# Shaping a nanobody against eIF1

A phenylalanine flanked by two acidic residues sits in a surface loop of eukaryotic translation initiation factor eIF1 from *Anaeramoeba flamelloides*. The binder, a nanobody, meets this loop and the helices nearby. All structures and binding effects described here are calculated, and none has been measured.

Target sequence: MTDIQNLETYDPFEDVDQDTETKKTKTSVFQPIHLRVKTRRGKKKITTIENLSSEFDLKMMLKEMRKKFCCNGSIVNDERLGEVIQLSGDQREPVAEFLIQEEITTKRGIKIHGN

Starting nanobody: QVKLQESGGGLVQPGESLTLSCAVSVRLFRPARMGWYRQAPGKQREMVASISRQGRTDYLDSVKGRFTVSRDNTKNTVKLQMNSLKPEDTAIYYCNAIIIKGGQLYDYWGQGTQVTVSS

Co-folded model of the target and the binder:
């Protein structure tokens, strides 16, 4: 399958959902997953996980994190950011560990905001 | 820990149909592409059909109109409906999945299932 045509200098990560090759081409994808904390009414904190792509099963990720961190959570749709996972409390460090352990991304692919 | 499990191969007569199925055992990921390759004795492995997460398909020219690939993103399964089978379609058929992990593409392959179309 090395003889892929019409994909000359194509970046497979840029258009993964449109035209993905079976070639073992590694391409560095730009934007990290962002971990943020918001303070809500009553000083309660919410952790958001942004920039998750369609290559992940977000419902299963949420289920696993709720169980592992013993917290509540939801998936919300943002017009600009797409689907965002929200978790109760400041879960930035546990989330970062989870993303690395489950091979969702690497340390360099995570940006932790605030503190 | 990604495993591909193929089924549905066998021996058939020309003009008959078979459906190949493959389940991709992966947690938290949805394969970017899934598909089927085949290899006949003495020949190189060739892509038969592939399908992206959004349902975009590619086919080997000689099977267009006879074979249909489909996938179920909830179960991470891919199927190949093979109609109007010919002796030329005899080969070992391999399931393939491309998964993006840590920003990198990984190919995973099944063990293969034999399809034999008697002459």
């Amino acid at each position: 399958m090395t003889d892929i045509q019409n994909l000359e200098t194509y970046d497979p990560f840029e258009d993964v959902d449109q035209d993905t090759e079976t070639k073992k081409t590694k391409t560095s994808v730009f934007q990290p997953i962002h971990l943020r904390v918001k303070t809500r009414r009553g000083k309660k904190k919410i952790t958001t996980i942004e920039n998750l792509s369609s290559e992940f099963d977000l419902k299963m990720m949420l289920k696993e994190m709720r169980k592992k961190f013993c917290c509540n959570g939801s998936i919300v749709n943002d017009e600009r950011l797409g689907e965002v996972i929200q978790l109760s409390g400041d879960q930035r460090e546990p989330v970062a560990e989870f993303l690395i352990q489950e091979e969702i991304t690497t340390k360099r692919g995570i940006k932790i905001h605030g503190n | 820990q990604v495993k591909l499990q193929e089924s549905g191969g066998g021996l058939v007569q020309p003009g008959e149909s078979l459906t190949l199925s493959c389940a991709v055992s992966v947690r938290l990921f949805r394969p970017a592409r899934m598909g089927w390759y085949r290899q006949a004795p003495g020949k190189q492995r060739e892509m038969v059909a592939s399908i992206s997460r959004q349902g975009r398909t590619d086919y080997l020219d000689s099977v267009k109109g006879r074979f249909t690939v489909s996938r179920d993103n909830t179960k991470n399964t891919v199927k190949l409906q093979m109609n109007s089978l010919k002796p030329e379609d005899t080969a070992i058929y391999y399931c393939n999945a491309i998964i993006i992990k840590g920003g990198q593409l990984y190919d995973y392959w099944g063990q293969g299932t034999q399809v034999t179309v008697s002459s």

Numbering runs sequentially along each chain rather than following an antibody scheme. Every change is made in the binder, and each variant is compared with the parent sequence, the best design so far.

## 1. G103->T and L105->S

Together, G103->T and L105->S in CDR3 are predicted to leave binding about the same. Threonine only grazes target F13, much as glycine does, and serine still rests against target P12 and F13 despite being smaller and more polar than leucine. Neither change is kept.

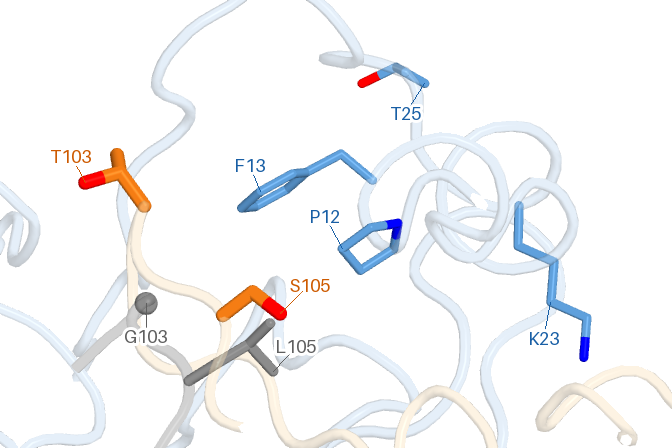
L105->S and G103->T near target P12 and F13, with old side chains gray, new ones orange and target residues blue. In every panel, a dashed line is a polar contact in that particular model; only those that persist from model to model count as bonds in the text.

## 2. G102->S

G102->S in CDR3 is predicted to boost binding. Glycine already makes a backbone hydrogen bond with target E103. Serine preserves it, adds another to that residue's backbone and packs against target T105. This closer fit probably outweighs the loss of binder K101's salt bridge to target E103. The variant becomes the parent sequence.

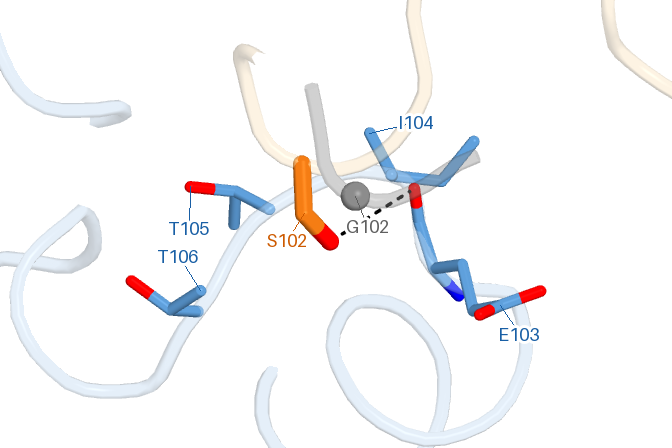
G102->S beside target E103, I104, T105 and T106.

## 3. F29->Y

With F29->Y in CDR1, predicted binding diminishes sharply. The parent's phenylalanine lies against target F56, E103 and I104, whereas the variant has no reliable docked arrangement. Tyrosine adds only a hydroxyl, which may lack room or a hydrogen-bonding partner here. F29 stays.

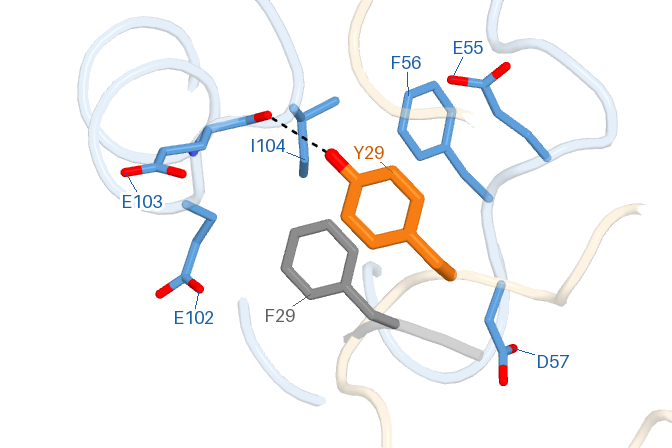
F29->Y with target F56, E103 and I104.

## 4. F29->I

F29->I is predicted to diminish binding. Isoleucine retains target F56 but loses E103 and I104, and the binder shifts. The branched side chain apparently cannot cover the same surface as a flat ring, so the change is dropped.

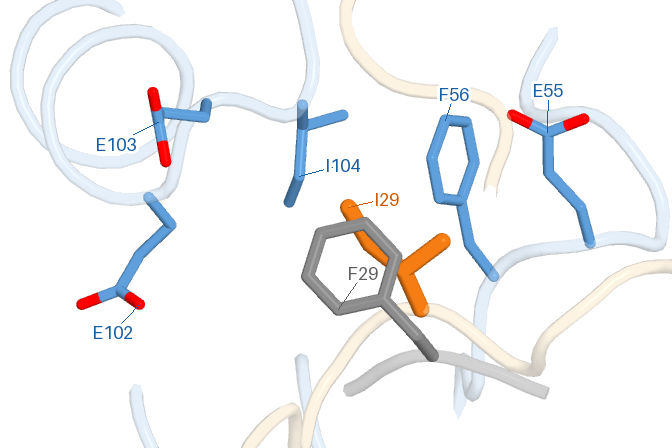
F29->I near target F56, E103 and I104.

## 5. R27->N and S102->Q

Pairing R27->N in CDR1 with S102->Q in CDR3 is predicted to diminish binding greatly. No dependable complex emerges. Asparagine cannot reproduce arginine's salt bridges to target E64 and E102, and glutamine may be too long for serine's place beside target T105. Either could be responsible, and both are discarded.

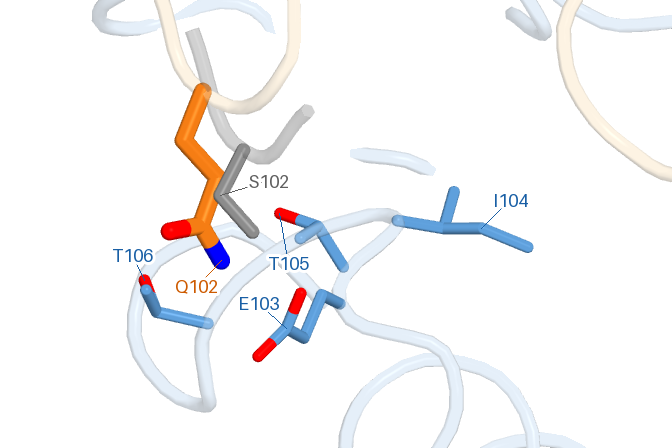
S102->Q alongside target E103 and T105.

## 6. F29->L

The change F29->L diminishes predicted binding. Like isoleucine, leucine reaches target F56 but misses E103 and I104. Hydrophobicity alone seems insufficient here, and the parent sequence keeps phenylalanine.

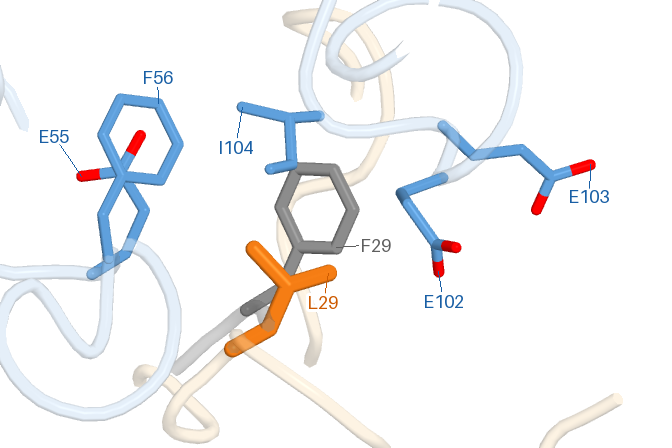
F29->L with target F56, E103 and I104.

## 7. R27->K

R27->K makes little difference to predicted binding. Lysine holds the salt bridge to target E64 and gives up the one to E102, suggesting that the latter is dispensable. The parent sequence retains arginine.

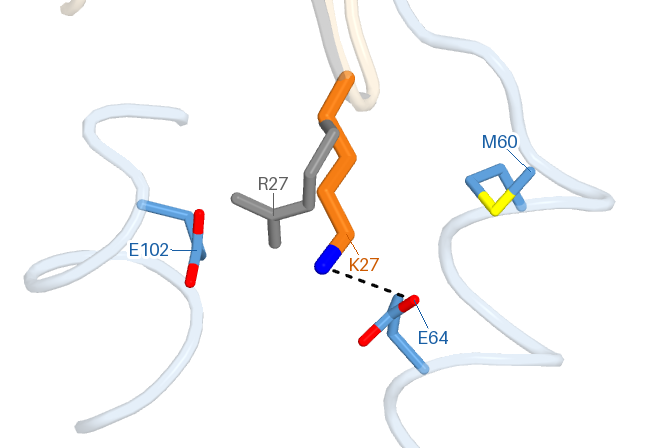
R27->K near target M60, E64 and E102.

## 8. F29->I and R56->K

F29->I combined with R56->K in CDR2 is predicted to diminish binding. Isoleucine touches target F56 and I104 but not E103. Lysine makes no lasting contact where arginine pairs with target D15, and binder R33 also loses D15 as the nanobody moves. Since F29->I is unfavorable alone, the lysine's share is unclear. Neither is kept.

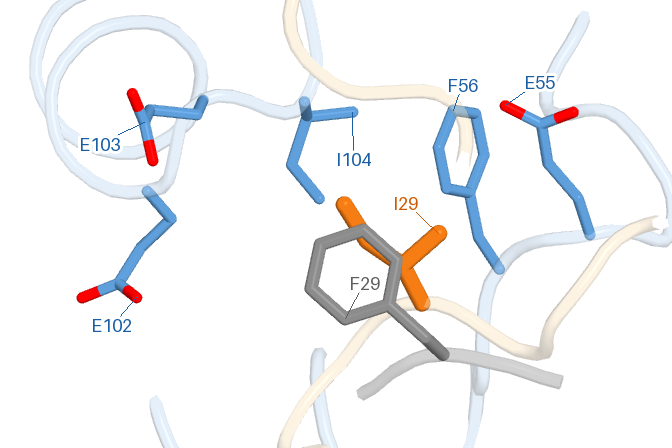
F29->I among target F56, E103 and I104.

## 9. L28->F and G103->L

Binding is predicted to get a boost from L28->F in CDR1 together with G103->L in CDR3. Phenylalanine preserves the backbone hydrogen bond to target D57 and the packing against M60, M61, F98 and E102, while trading I104 for E64. Leucine at binder position 103 reaches target F30, where glycine only brushes F13.

The binder shifts, losing salt bridges from its R27 to target E102 and from its R33 to target D15. Added nonpolar packing plausibly compensates, though the credit cannot be divided. Both changes enter the parent sequence.

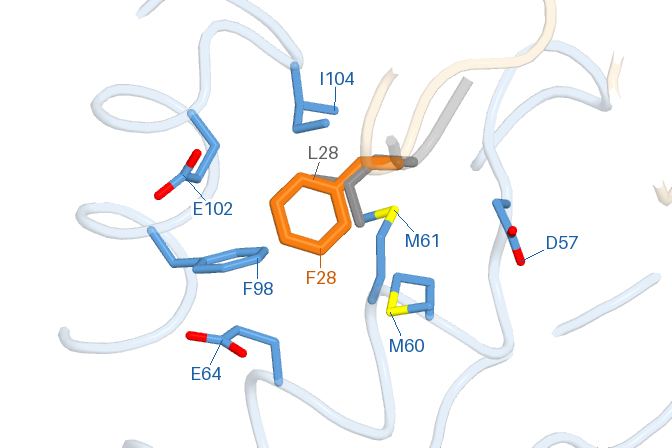
L28->F amid target M60, M61, E64, F98 and E102.

## 10. R27->N and F28->H

R27->N with F28->H is predicted to diminish binding severely. The model finds no convincing placement. Asparagine removes the charge facing target E64, while histidine offers a more polar ring to target M60, M61 and F98. Either could hurt, and the parent sequence stands.

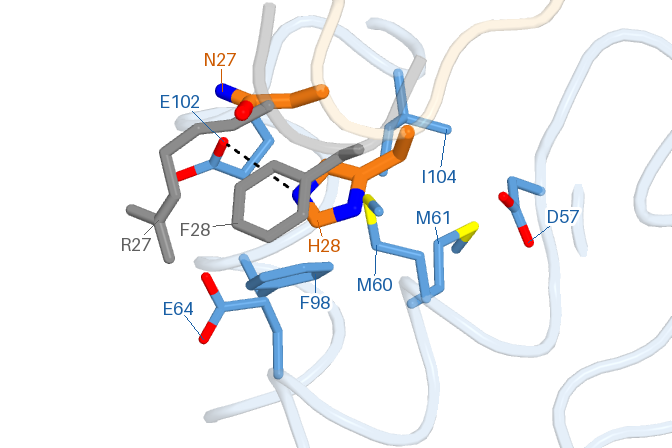
F28->H and R27->N near target M60, M61, E64 and F98.

## 11. F28->V and S52->N

A large drop in predicted binding follows F28->V with S52->N in CDR2. Valine keeps target D57, M60 and M61 and picks up I104, but loses E64, F98 and E102 as the binder moves. Asparagine hydrogen-bonds to target D15, which serine scarcely reaches. An underfilled hydrophobic patch is the likelier cause, although neither change is tested alone. Both are dropped.

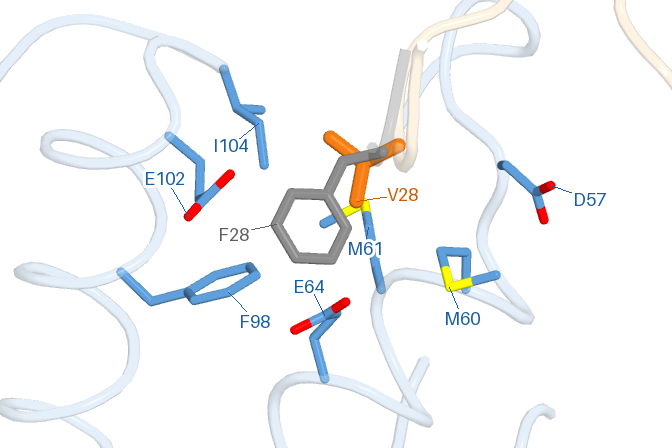
F28->V with target M60, M61, F98 and I104.

## 12. F28->K and I100->N

F28->K and I100->N, the latter in CDR3, are together predicted to diminish binding steeply. The complex has no trustworthy geometry. Lysine brings a charge to the target's methionine-rich patch, and asparagine replaces an isoleucine lying against target F13 and E55. Both plausibly spoil nonpolar packing, and neither is retained.

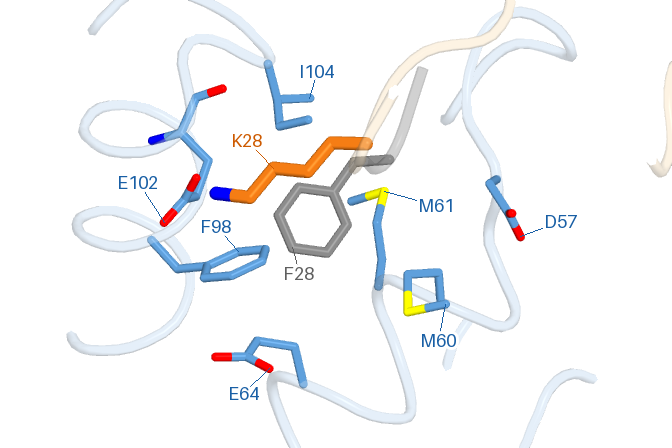
F28->K near target M60, M61 and F98, with the variant laid onto the earlier design's pose.

## 13. S52->K and S102->G

Making S52->K and S102->G diminishes predicted binding. Lysine, like serine, hardly touches target D15, and glycine keeps the backbone hydrogen bond to target E103. The binder shifts, but these contacts do not explain the decline. It does agree with the preference for serine at position 102 in variant 2. The parent sequence is unchanged.

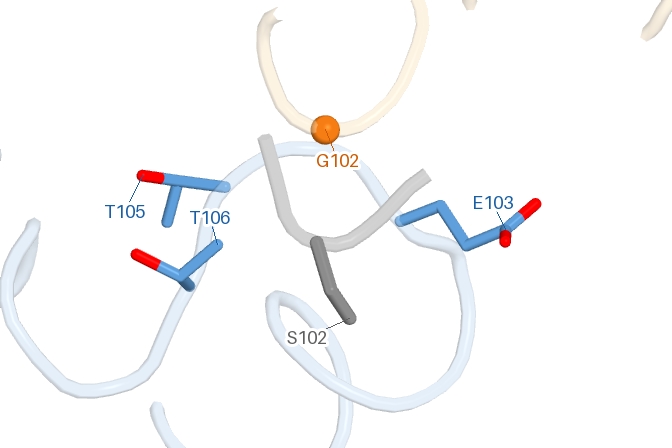
S102->G beside target E103, T105 and T106.

## 14. R30->K

R30->K in CDR1 is predicted to leave binding roughly level. Lysine loses arginine's salt bridge to target D57 and its hydrogen bond to the F56 backbone. It packs against target E55 and D57 instead and preserves the backbone hydrogen bond to E55, which may be what matters most. Arginine stays in the parent sequence.

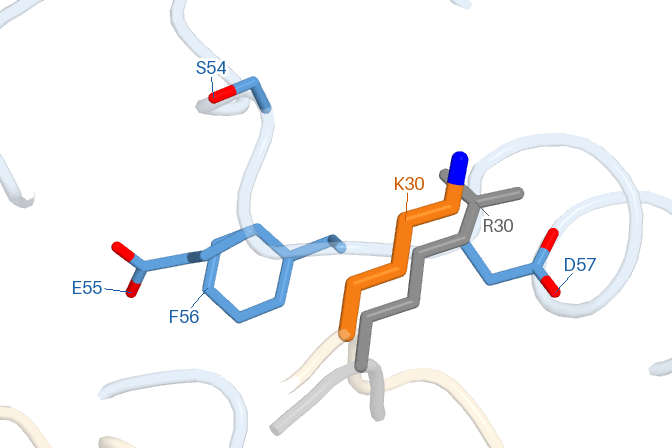
R30->K along target E55, F56 and D57.

## 15. L103->M

Predicted binding barely moves with L103->M. Both side chains pack against target F30, so two nonpolar groups of similar size appear interchangeable here. Leucine is retained.

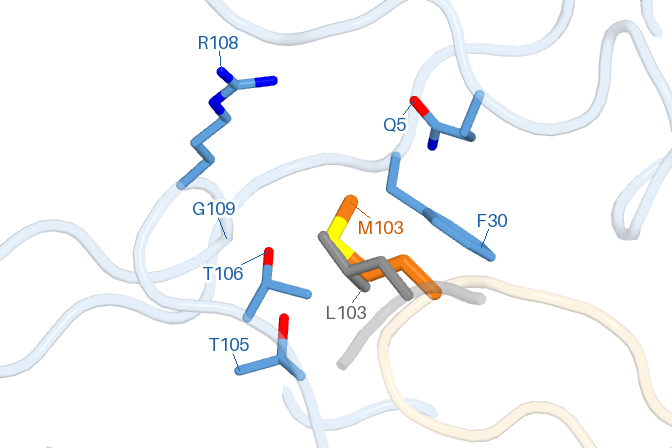
L103->M near target F30.

## 16. F28->N and R30->D

F28->N with R30->D is predicted to diminish binding by a wide margin. No credible binding mode remains. Asparagine removes the ring against target M60, M61 and F98, while aspartate puts negative charge near target E55 and D57. Lost packing and repulsion could both contribute, and the pair is discarded.

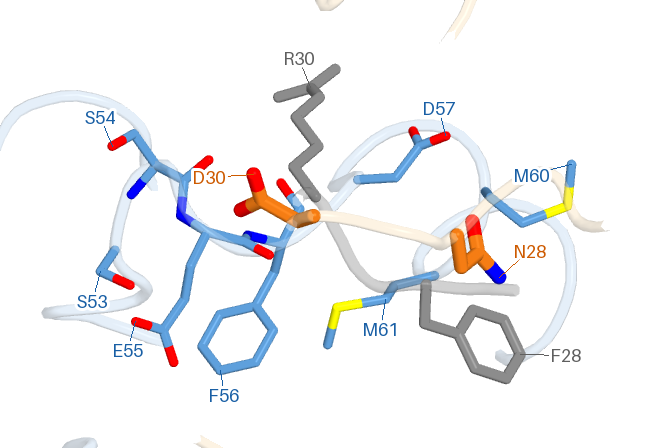
F28->N and R30->D near target E55, D57, M60 and M61, with the variant laid onto the earlier design's pose.

## 17. D58->H

D58->H in CDR2 has little effect on predicted binding. Aspartate has no consistent target partner, whereas histidine packs against target Y10 and hydrogen-bonds to E14. The binder shifts and its R33 regains target D15. These added contacts bring no clear benefit, so the change is not kept.

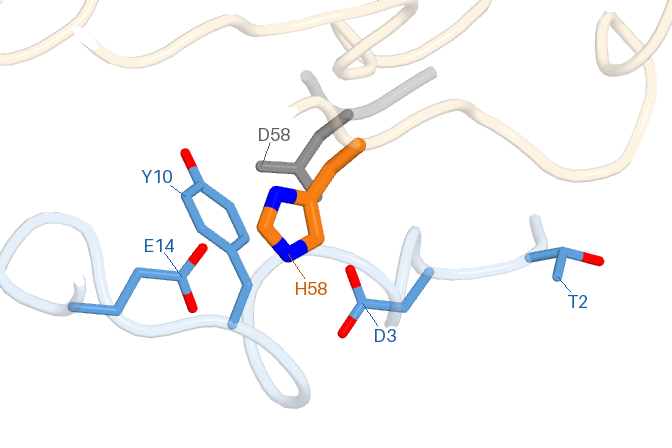
D58->H with target Y10 and E14.

## 18. R30->K and Y106->R

R30->K together with Y106->R in CDR3 is predicted to boost binding. Lysine again trades its salt bridge to target D57 for packing. Arginine pairs with target E103, where tyrosine makes no sustained contact. Because R30->K alone is neutral in variant 14, the new arginine probably supplies the gain, its charge suiting this acidic surface. Both changes are kept.

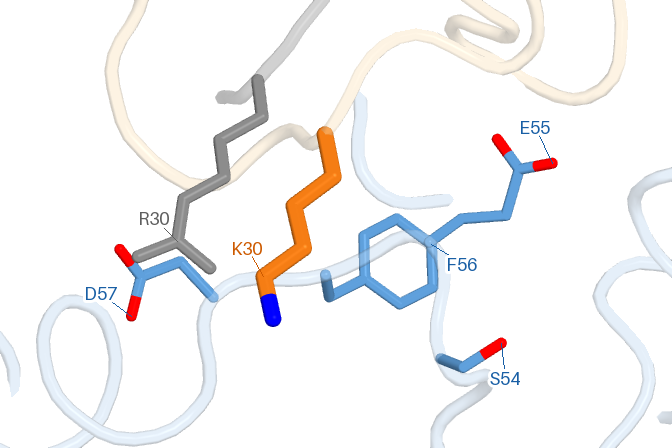
R30->K beside target S54, E55, F56 and D57.

## What this target wants

Variant 18 is the best design overall. It carries L28->F, R30->K, G102->S, G103->L and Y106->R, and is predicted to bind far better than the starting nanobody, with a confidently modelled interface.

Final nanobody: QVKLQESGGGLVQPGESLTLSCAVSVRFFKPARMGWYRQAPGKQREMVASISRQGRTDYLDSVKGRFTVSRDNTKNTVKLQMNSLKPEDTAIYYCNAIIIKSLQLRDYWGQGTQVTVSS

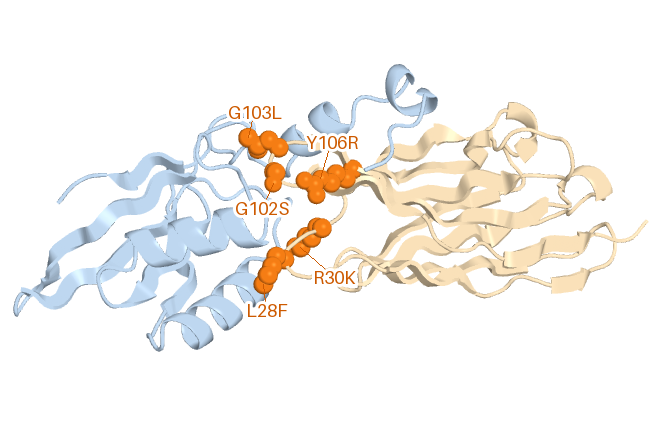
The final complex, with the target pale blue, the binder pale orange and side chains that differ from the start as orange spheres.

The predictions favor a hydrophobic core in CDR1. Binder position 28 suits a large nonpolar residue against target M60, M61 and F98, with phenylalanine in the best design. Position 29 wants phenylalanine against target F56, E103 and I104, and fares worse with tyrosine, isoleucine or leucine. In CDR3, serine is favored over glycine at 102, and leucine or methionine serves at 103.

Around this core, the predictions favor positive charge. Arginine or lysine works at binder positions 27 and 30, and arginine at 106 meets target E103. Binder R33, R53 and R56 also pair with target acids in the final model, though their individual value is untested. Backbone hydrogen bonds from binder positions 28, 30 and 102 persist from start to finish.

The predictions argue against small or polar residues at binder position 28, asparagine at 27 and aspartate at 30, with the caution that each appears only alongside another change.